# Exploring a minibinder for plasmid stabilization protein

The target is plasmid stabilization protein.

Target sequence: MDKFQIVLSPNVSKDLDSFSDSVYEKIVLALQTLKDNPFPRGKLIKKIQGTKTNYYRLRVDKYRVFYMLEGTRAVILRILGKKDIERFIRNLN

Starting minibinder: MKVFEMPGVRAELRVVDGERYLVITLWFGQGSLEDVLRFLRRVLRRESEKVREKVLRKVRRLYKRLGKFGEDNNVSLFLNLDELQ

The two are predicted to dock like this:
């Protein structure tokens, strides 16, 4: 298999519950693009600097999707708006 | 660890550090939503109706947005059953 599998963590399942149908659709459709290429690309996908584990973030409008790669799996960790991003990054290892 | 499968869905019940998890993998083109929901109700028959309703709602919402992309599209969903109580 040459595509990545999307895995939604328990925290992401709760994050998704809070979104309107239009935001939800934008986010889950954007996650599908990670199946073909989850690696850094321009401003859309960036690697989080200064962490031992490789974390990435995908930009979807004003939201950021944080994920890590585990073999051929893209494990989605959180989906956050701007005000929560700094705290989340500060707590990454 | 218990694994249940049918076309379009795989469900695994596991315990990690004393907490109960359900791992659902959906293959949106291989089964109908109604069959998947019926199957998951059976997998979750020993859970409360509140937990079953929450799980089914999450699956239905994913199916609504992703089910039209055919059989190559799949997603795994990790749920902490103890948090859903």
């Amino acid at each position: 298999m040459d595509k990545f599998q999307i895995v939604l963590s328990p925290n992401v399942s709760k994050d998704l519950d809070s979104f309107s149908d239009s935001v939800y659709e934008k986010i889950v459709l954007a996650l599908q693009t990670l199946k073909d290429n989850p690696f850094p690309r321009g401003k859309l996908i960036k690697k989080i600097q200064g962490t031992k584990t490789n974390y990435y973030r995908l930009r979807v409008d004003k939201y950021r999707v944080f994920y890590m790669l585990e073999g051929t799996r893209a494990v989605i960790l959180r989906i956050l708006g701007k005000k929560d991003i700094e705290r989340f990054i500060r707590n990454l290892n | 660890m218990k694994v249940f499968e049918m076309p379009g869905v795989r469900a695994e019940l596991r315990v990690v550090d004393g907490e109960r998890y359900l791992v659902i993998t959906l293959w949106f083109g291989q089964g109908s939503l109604e069959d998947v929901l019926r199957f998951l109700r059976r997998v979750l028959r020993r859970e409360s109706e509140k937990v079953r309703e929450k799980v089914l709602r999450k699956v239905r919402r994913l199916y609504k947005r992703l089910g039209k992309f055919g059989e190559d599209n799949n997603v795994s969903l990790f749920l902490n059953l103890d948090e859903l109580q």

Every gain, loss and neutral result below, like every structure, is computed rather than measured.

## Step 1

Can the binder mutation Arg61→Asn be regarded as beneficial for engaging the target?

Prediction: No, it is highly detrimental. From the binder's second helix, Arg61 hydrogen-bonds to the target backbone at Leu16 and Phe19, forms a salt bridge with target Asp21 and rests against target Tyr24. Short, neutral asparagine probably cannot span these partners, and the variant has no reliable placement.

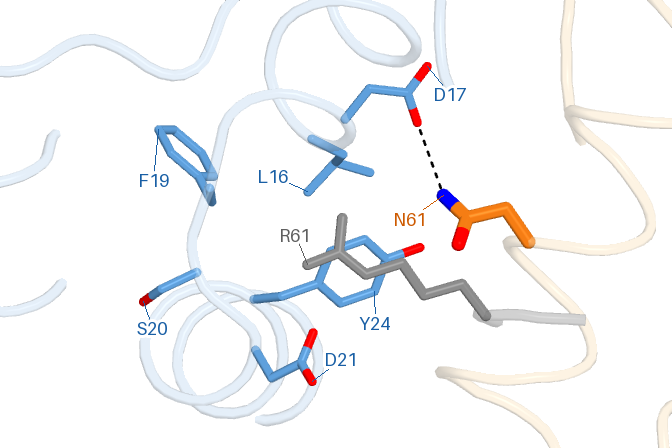
Arg61→Asn, with the old side chain gray, the new one orange and target residues, including Leu16, Phe19, Asp21 and Tyr24, blue. Only one of the repeated predictions is pictured each time, with dashes for its possible hydrogen bonds; the description keeps to bonds found in a majority of the models.

## Step 2

Is binding lost with Leu66→Lys?

Prediction: Yes, binding declines sharply. Leu66, on the same helix, sits against target Val28 and Gln32, whereas lysine finds no lasting partner. Other contacts are gained and lost, but a charge seems ill suited to this partly nonpolar patch.

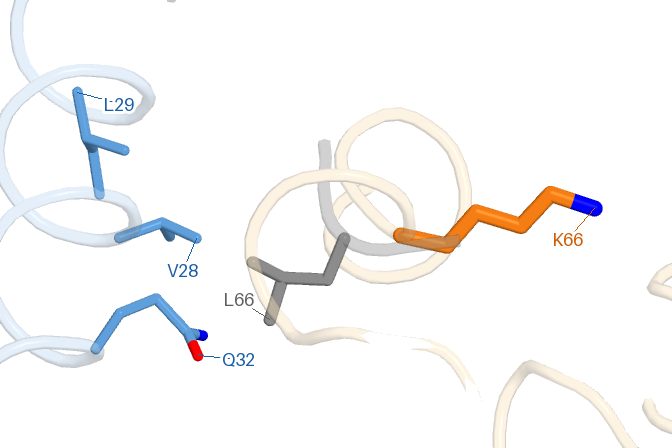
Leu66→Lys beside target Val28, Leu29 and Gln32.

## Step 3

Is the effect of Lys58→Tyr on affinity enhancing, neutral or detrimental?

Prediction: Strongly detrimental. Lys58, also on the second helix, pairs with target Asp17. Tyrosine cannot supply that positive charge, which may explain why no convincing complex emerges.

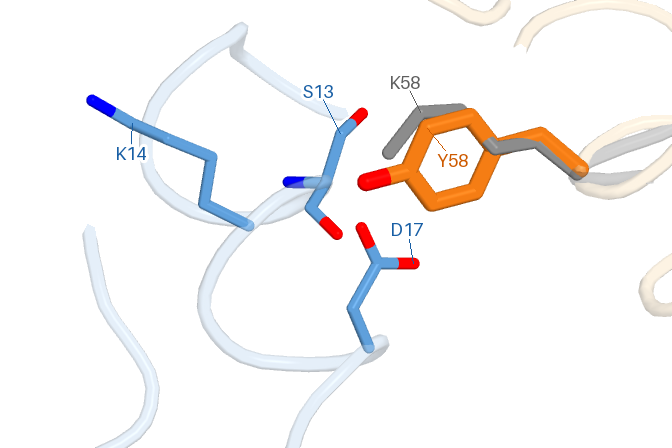
Lys58→Tyr, overlaid on the earlier pose, with target Ser13, Lys14 and Asp17.

## Step 4

Which category fits Arg61→Met: affinity-enhancing, affinity-reducing or affinity-neutral?

Prediction: Severely affinity-reducing. Methionine offers a long, flexible chain but cannot reproduce arginine's salt bridge and hydrogen bonds, and the pose becomes uncertain. Together with step 1, this suggests that arginine's charged tip matters.

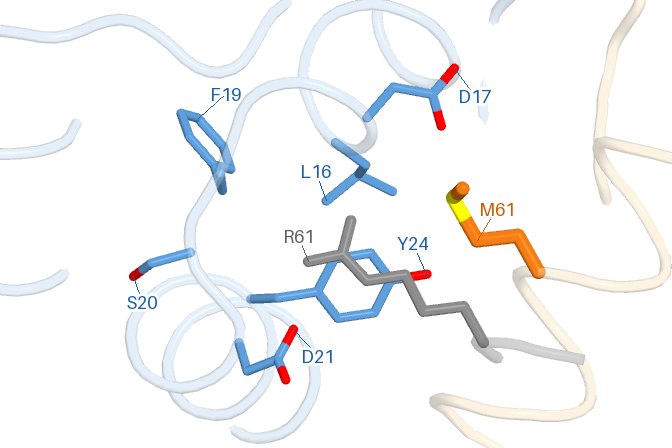
Arg61→Met among target Leu16, Phe19, Asp21 and Tyr24.

## Step 5

Does Leu77→Asn benefit engagement of the target?

Prediction: No, it is very harmful. Leu77, on the binder's fourth strand, lies against target Leu8. Polar asparagine is probably a poor partner for that hydrocarbon side chain, and the variant cannot be placed with confidence.

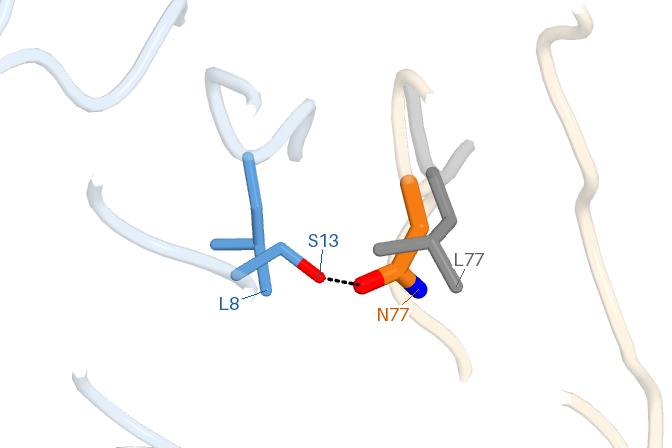
Leu77→Asn near target Leu8 and Ser13.

## Step 6

Does Val75→Gln cost the design any binding?

Prediction: Yes, binding falls steeply. Val75 meets target Leu8 from the same strand, while the glutamine variant has no dependable pose. Both strand positions appear to need nonpolar side chains.

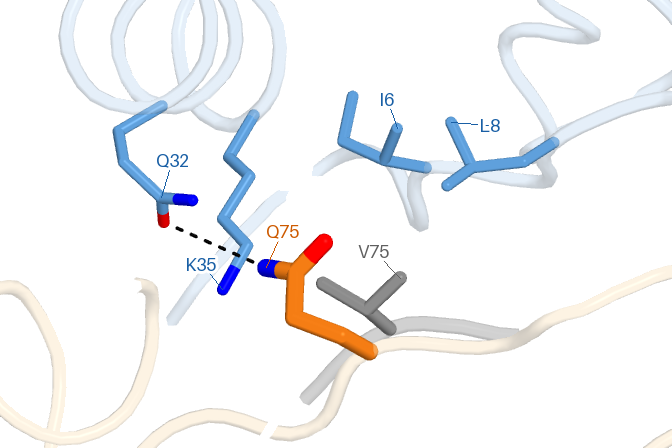
Val75→Gln with target Ile6, Leu8, Gln32 and Lys35.

## Step 7

How should Phe78→Glu be classified: enhancing, neutral or detrimental?

Prediction: Markedly detrimental. Further along the strand, Phe78 covers target Val7 and Pro10 and shares a backbone hydrogen bond with target Leu8. With glutamate, this design has no well-defined bound arrangement, so the contacts cannot establish the cause.

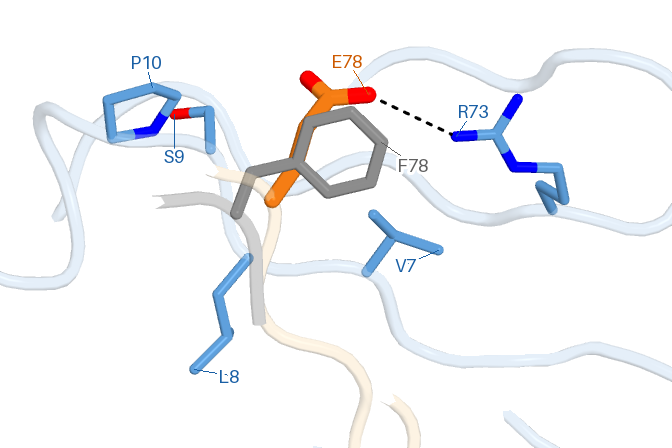
Phe78→Glu alongside target Val7, Leu8, Pro10 and Arg73.

## Step 8

Is Glu83→Asn affinity-enhancing, affinity-reducing or affinity-neutral?

Prediction: Affinity-reducing, by a wide margin. Glu83 reaches from a binder loop to form a salt bridge with target Lys14. Asparagine removes the charge and leaves the docking in doubt, suggesting that this pair helps position the binder.

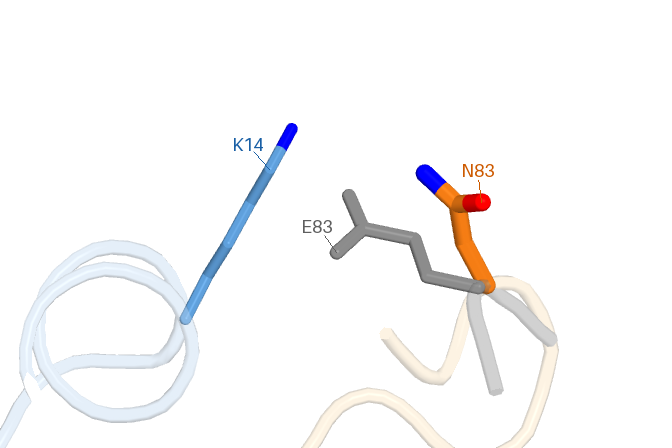
Glu83→Asn and target Lys14.

## Step 9

Can Ser76→Phe be considered beneficial for binding?

Prediction: No, it is deeply detrimental. On the fourth strand, Ser76 makes backbone hydrogen bonds with target Ile6 and Leu8 and touches target Val7. The variant gives no credible pose, perhaps because a bulky ring crowds the paired strands. The starting design remains the current lead.

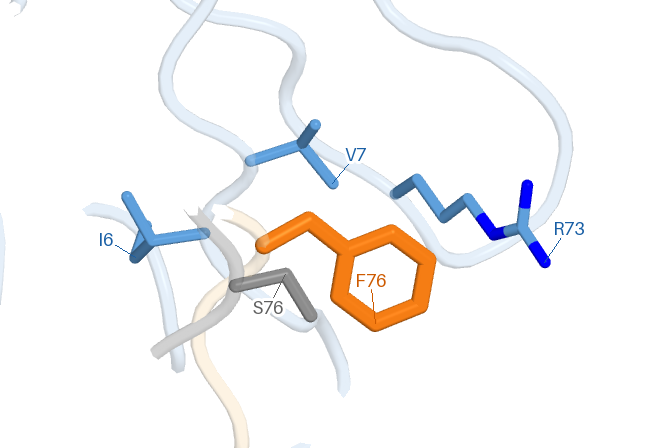
Ser76→Phe near target Ile6, Val7 and Arg73.

## Step 10

Is binding lost with Phe78→Val?

Prediction: No, it is gained. Valine keeps the backbone bond to target Leu8 and the contact with target Pro10, but gives up target Val7. Binder Leu66 also loses target Val28. These contacts do not explain the gain, though valine's preference for strands may contribute. Val78 joins the current lead.

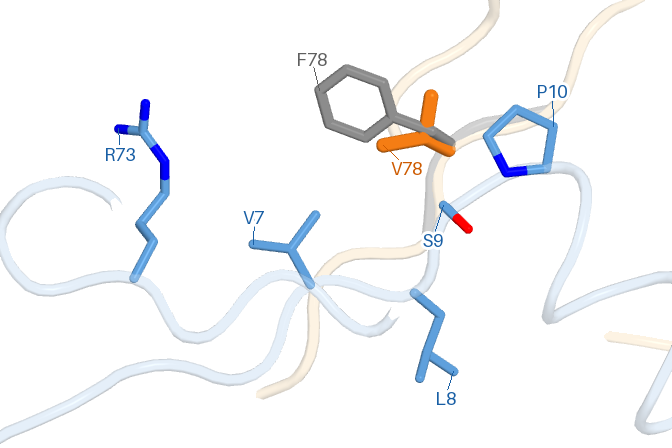
Phe78→Val beside target Val7, Leu8 and Pro10.

## Step 11

Is the effect of Asp72→Leu enhancing, neutral or detrimental?

Prediction: Strongly detrimental. Asp72, in a binder loop, only grazes target Met1 and Asp2. Leucine meets target Val28, Gln32 and Lys35, but the binder shifts. Its Arg61 gains a salt bridge to target Asp17 while losing its bonds to target Leu16 and Phe19, and its Tyr21 leaves target Pro10. The rearrangement apparently costs more than the new packing provides.

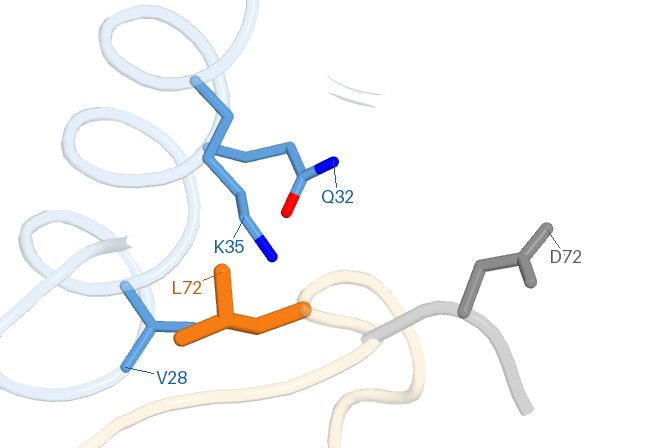
Asp72→Leu, with the old binder overlaid on the new pose, near target Val28, Gln32 and Lys35.

## Step 12

Where does Leu66→Phe belong: affinity-enhancing, affinity-reducing or affinity-neutral?

Prediction: Affinity-enhancing. Leucine now touches only target Gln32, whereas the larger ring also reaches target Val28 and Leu31, probably filling the patch better. Nearby, binder Phe69 gains target Gln32, and binder Arg65 trades packing against target Glu25 for a salt bridge. Phe66 is carried forward.

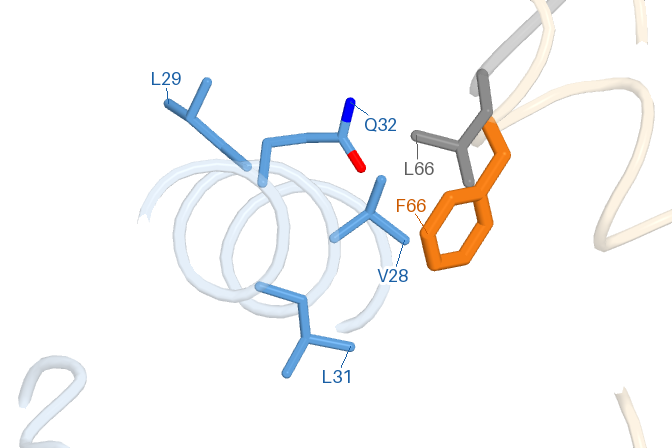
Leu66→Phe with target Val28, Leu29, Leu31 and Gln32.

## Step 13

Is Lys68→Gln beneficial for engaging the target?

Prediction: No, it is essentially inconsequential. The binder's loop residue Lys68 forms a salt bridge with target Glu25, which glutamine merely brushes. This bridge seems dispensable, perhaps because binder Arg65 also pairs with that glutamate. The current lead keeps Lys68.

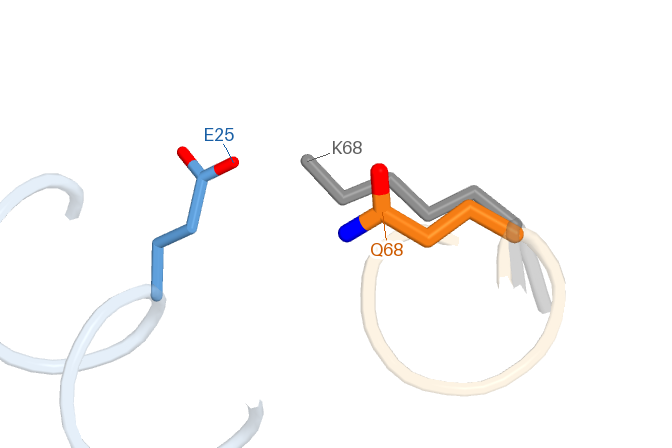
Lys68→Gln and target Glu25.

## Step 14

Does binding drop with Arg65→Tyr?

Prediction: No, it improves. On the second helix, Arg65 lies along target Asp21, Tyr24 and Val28, with salt bridges to target Asp21 and Glu25. Tyrosine gives up both bridges but rests against all four residues, while binder Leu62 loses target Leu8. A broad ring may suit this helical face better than a flexible charged chain. Tyr65 enters the current lead.

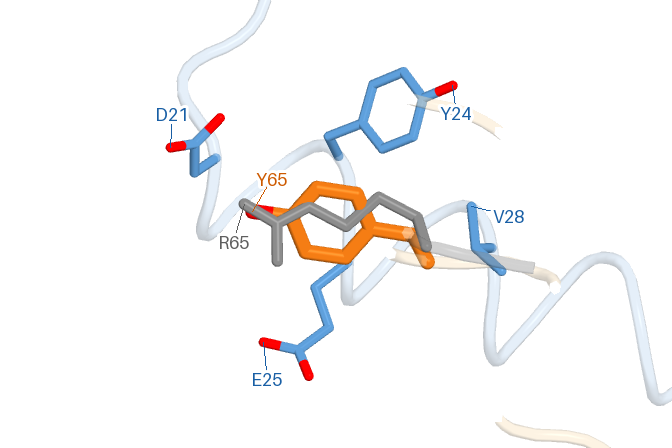
Arg65→Tyr against target Asp21, Tyr24, Glu25 and Val28.

## Step 15

How is Val78→Glu classified: enhancing, neutral or detrimental?

Prediction: About neutral. Glutamate keeps valine's contacts, touches target Val7 and adds a salt bridge to target Arg73, without clear benefit, so Val78 stays. The same residue fares far worse in step 7; perhaps Phe66 and Tyr65 now make the binder more tolerant.

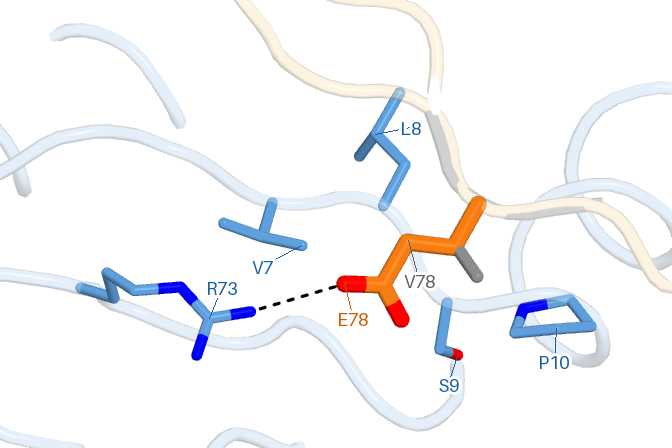
Val78→Glu alongside target Val7, Leu8, Pro10 and Arg73.

## Step 16

Which describes Val78→Trp: affinity-enhancing, affinity-reducing or affinity-neutral?

Prediction: Roughly affinity-neutral. Tryptophan preserves the backbone bond to target Leu8 and the contact with target Pro10, and adds target Ser9. Extra bulk seems to offer little here, and the current lead is unchanged.

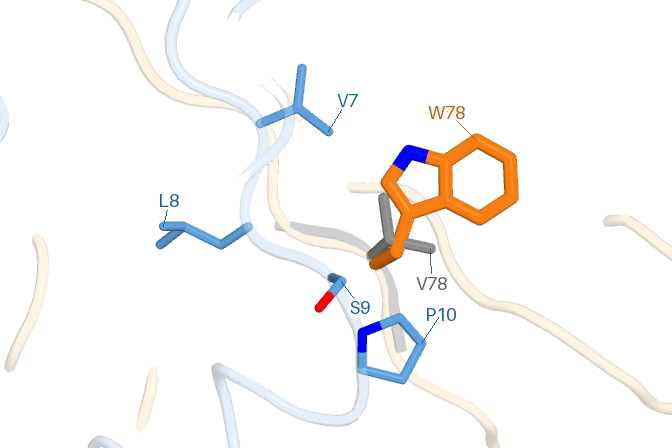
Val78→Trp beside target Val7, Leu8, Ser9 and Pro10.

## What the target wants

The best design combines Phe78→Val, Leu66→Phe and Arg65→Tyr. Its interface is modelled with confidence, and it is predicted to bind far better than the start.

Final minibinder: MKVFEMPGVRAELRVVDGERYLVITLWFGQGSLEDVLRFLRRVLRRESEKVREKVLRKVRRLYKYFGKFGEDNNVSLVLNLDELQ

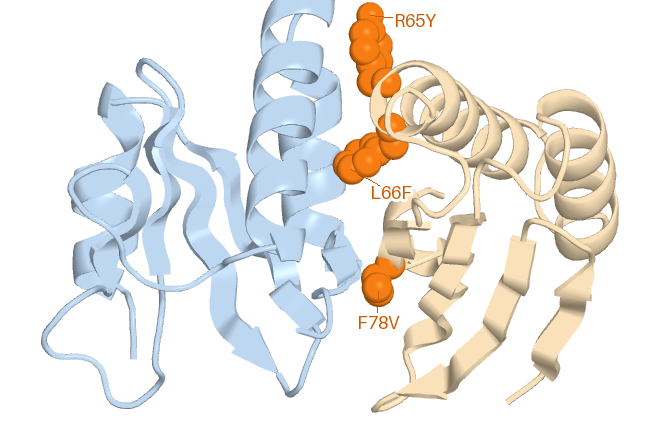
The final complex, with the target pale blue, the binder pale orange and side chains that differ from the start as orange spheres.

The predictions favor a binder strand paired with the target backbone at Ile6 and Leu8, with small Ser76 between nonpolar Val75 and Leu77. Valine suffices at binder position 78, where glutamate and tryptophan do about as well in the final background.

On the binder's helix, they favor aromatic Tyr65 and Phe66 over the target surface around Tyr24, Val28 and Gln32. They also favor keeping three charged binder residues: Lys58 for target Asp17, Arg61 for target Asp21 and the nearby backbone, and Glu83 for target Lys14. The charge on binder Lys68 appears less important.

The predictions argue against neutralizing those three anchors, placing polar side chains at binder positions 75 or 77, or introducing a bulky ring at 76, lysine at 66 or leucine at 72.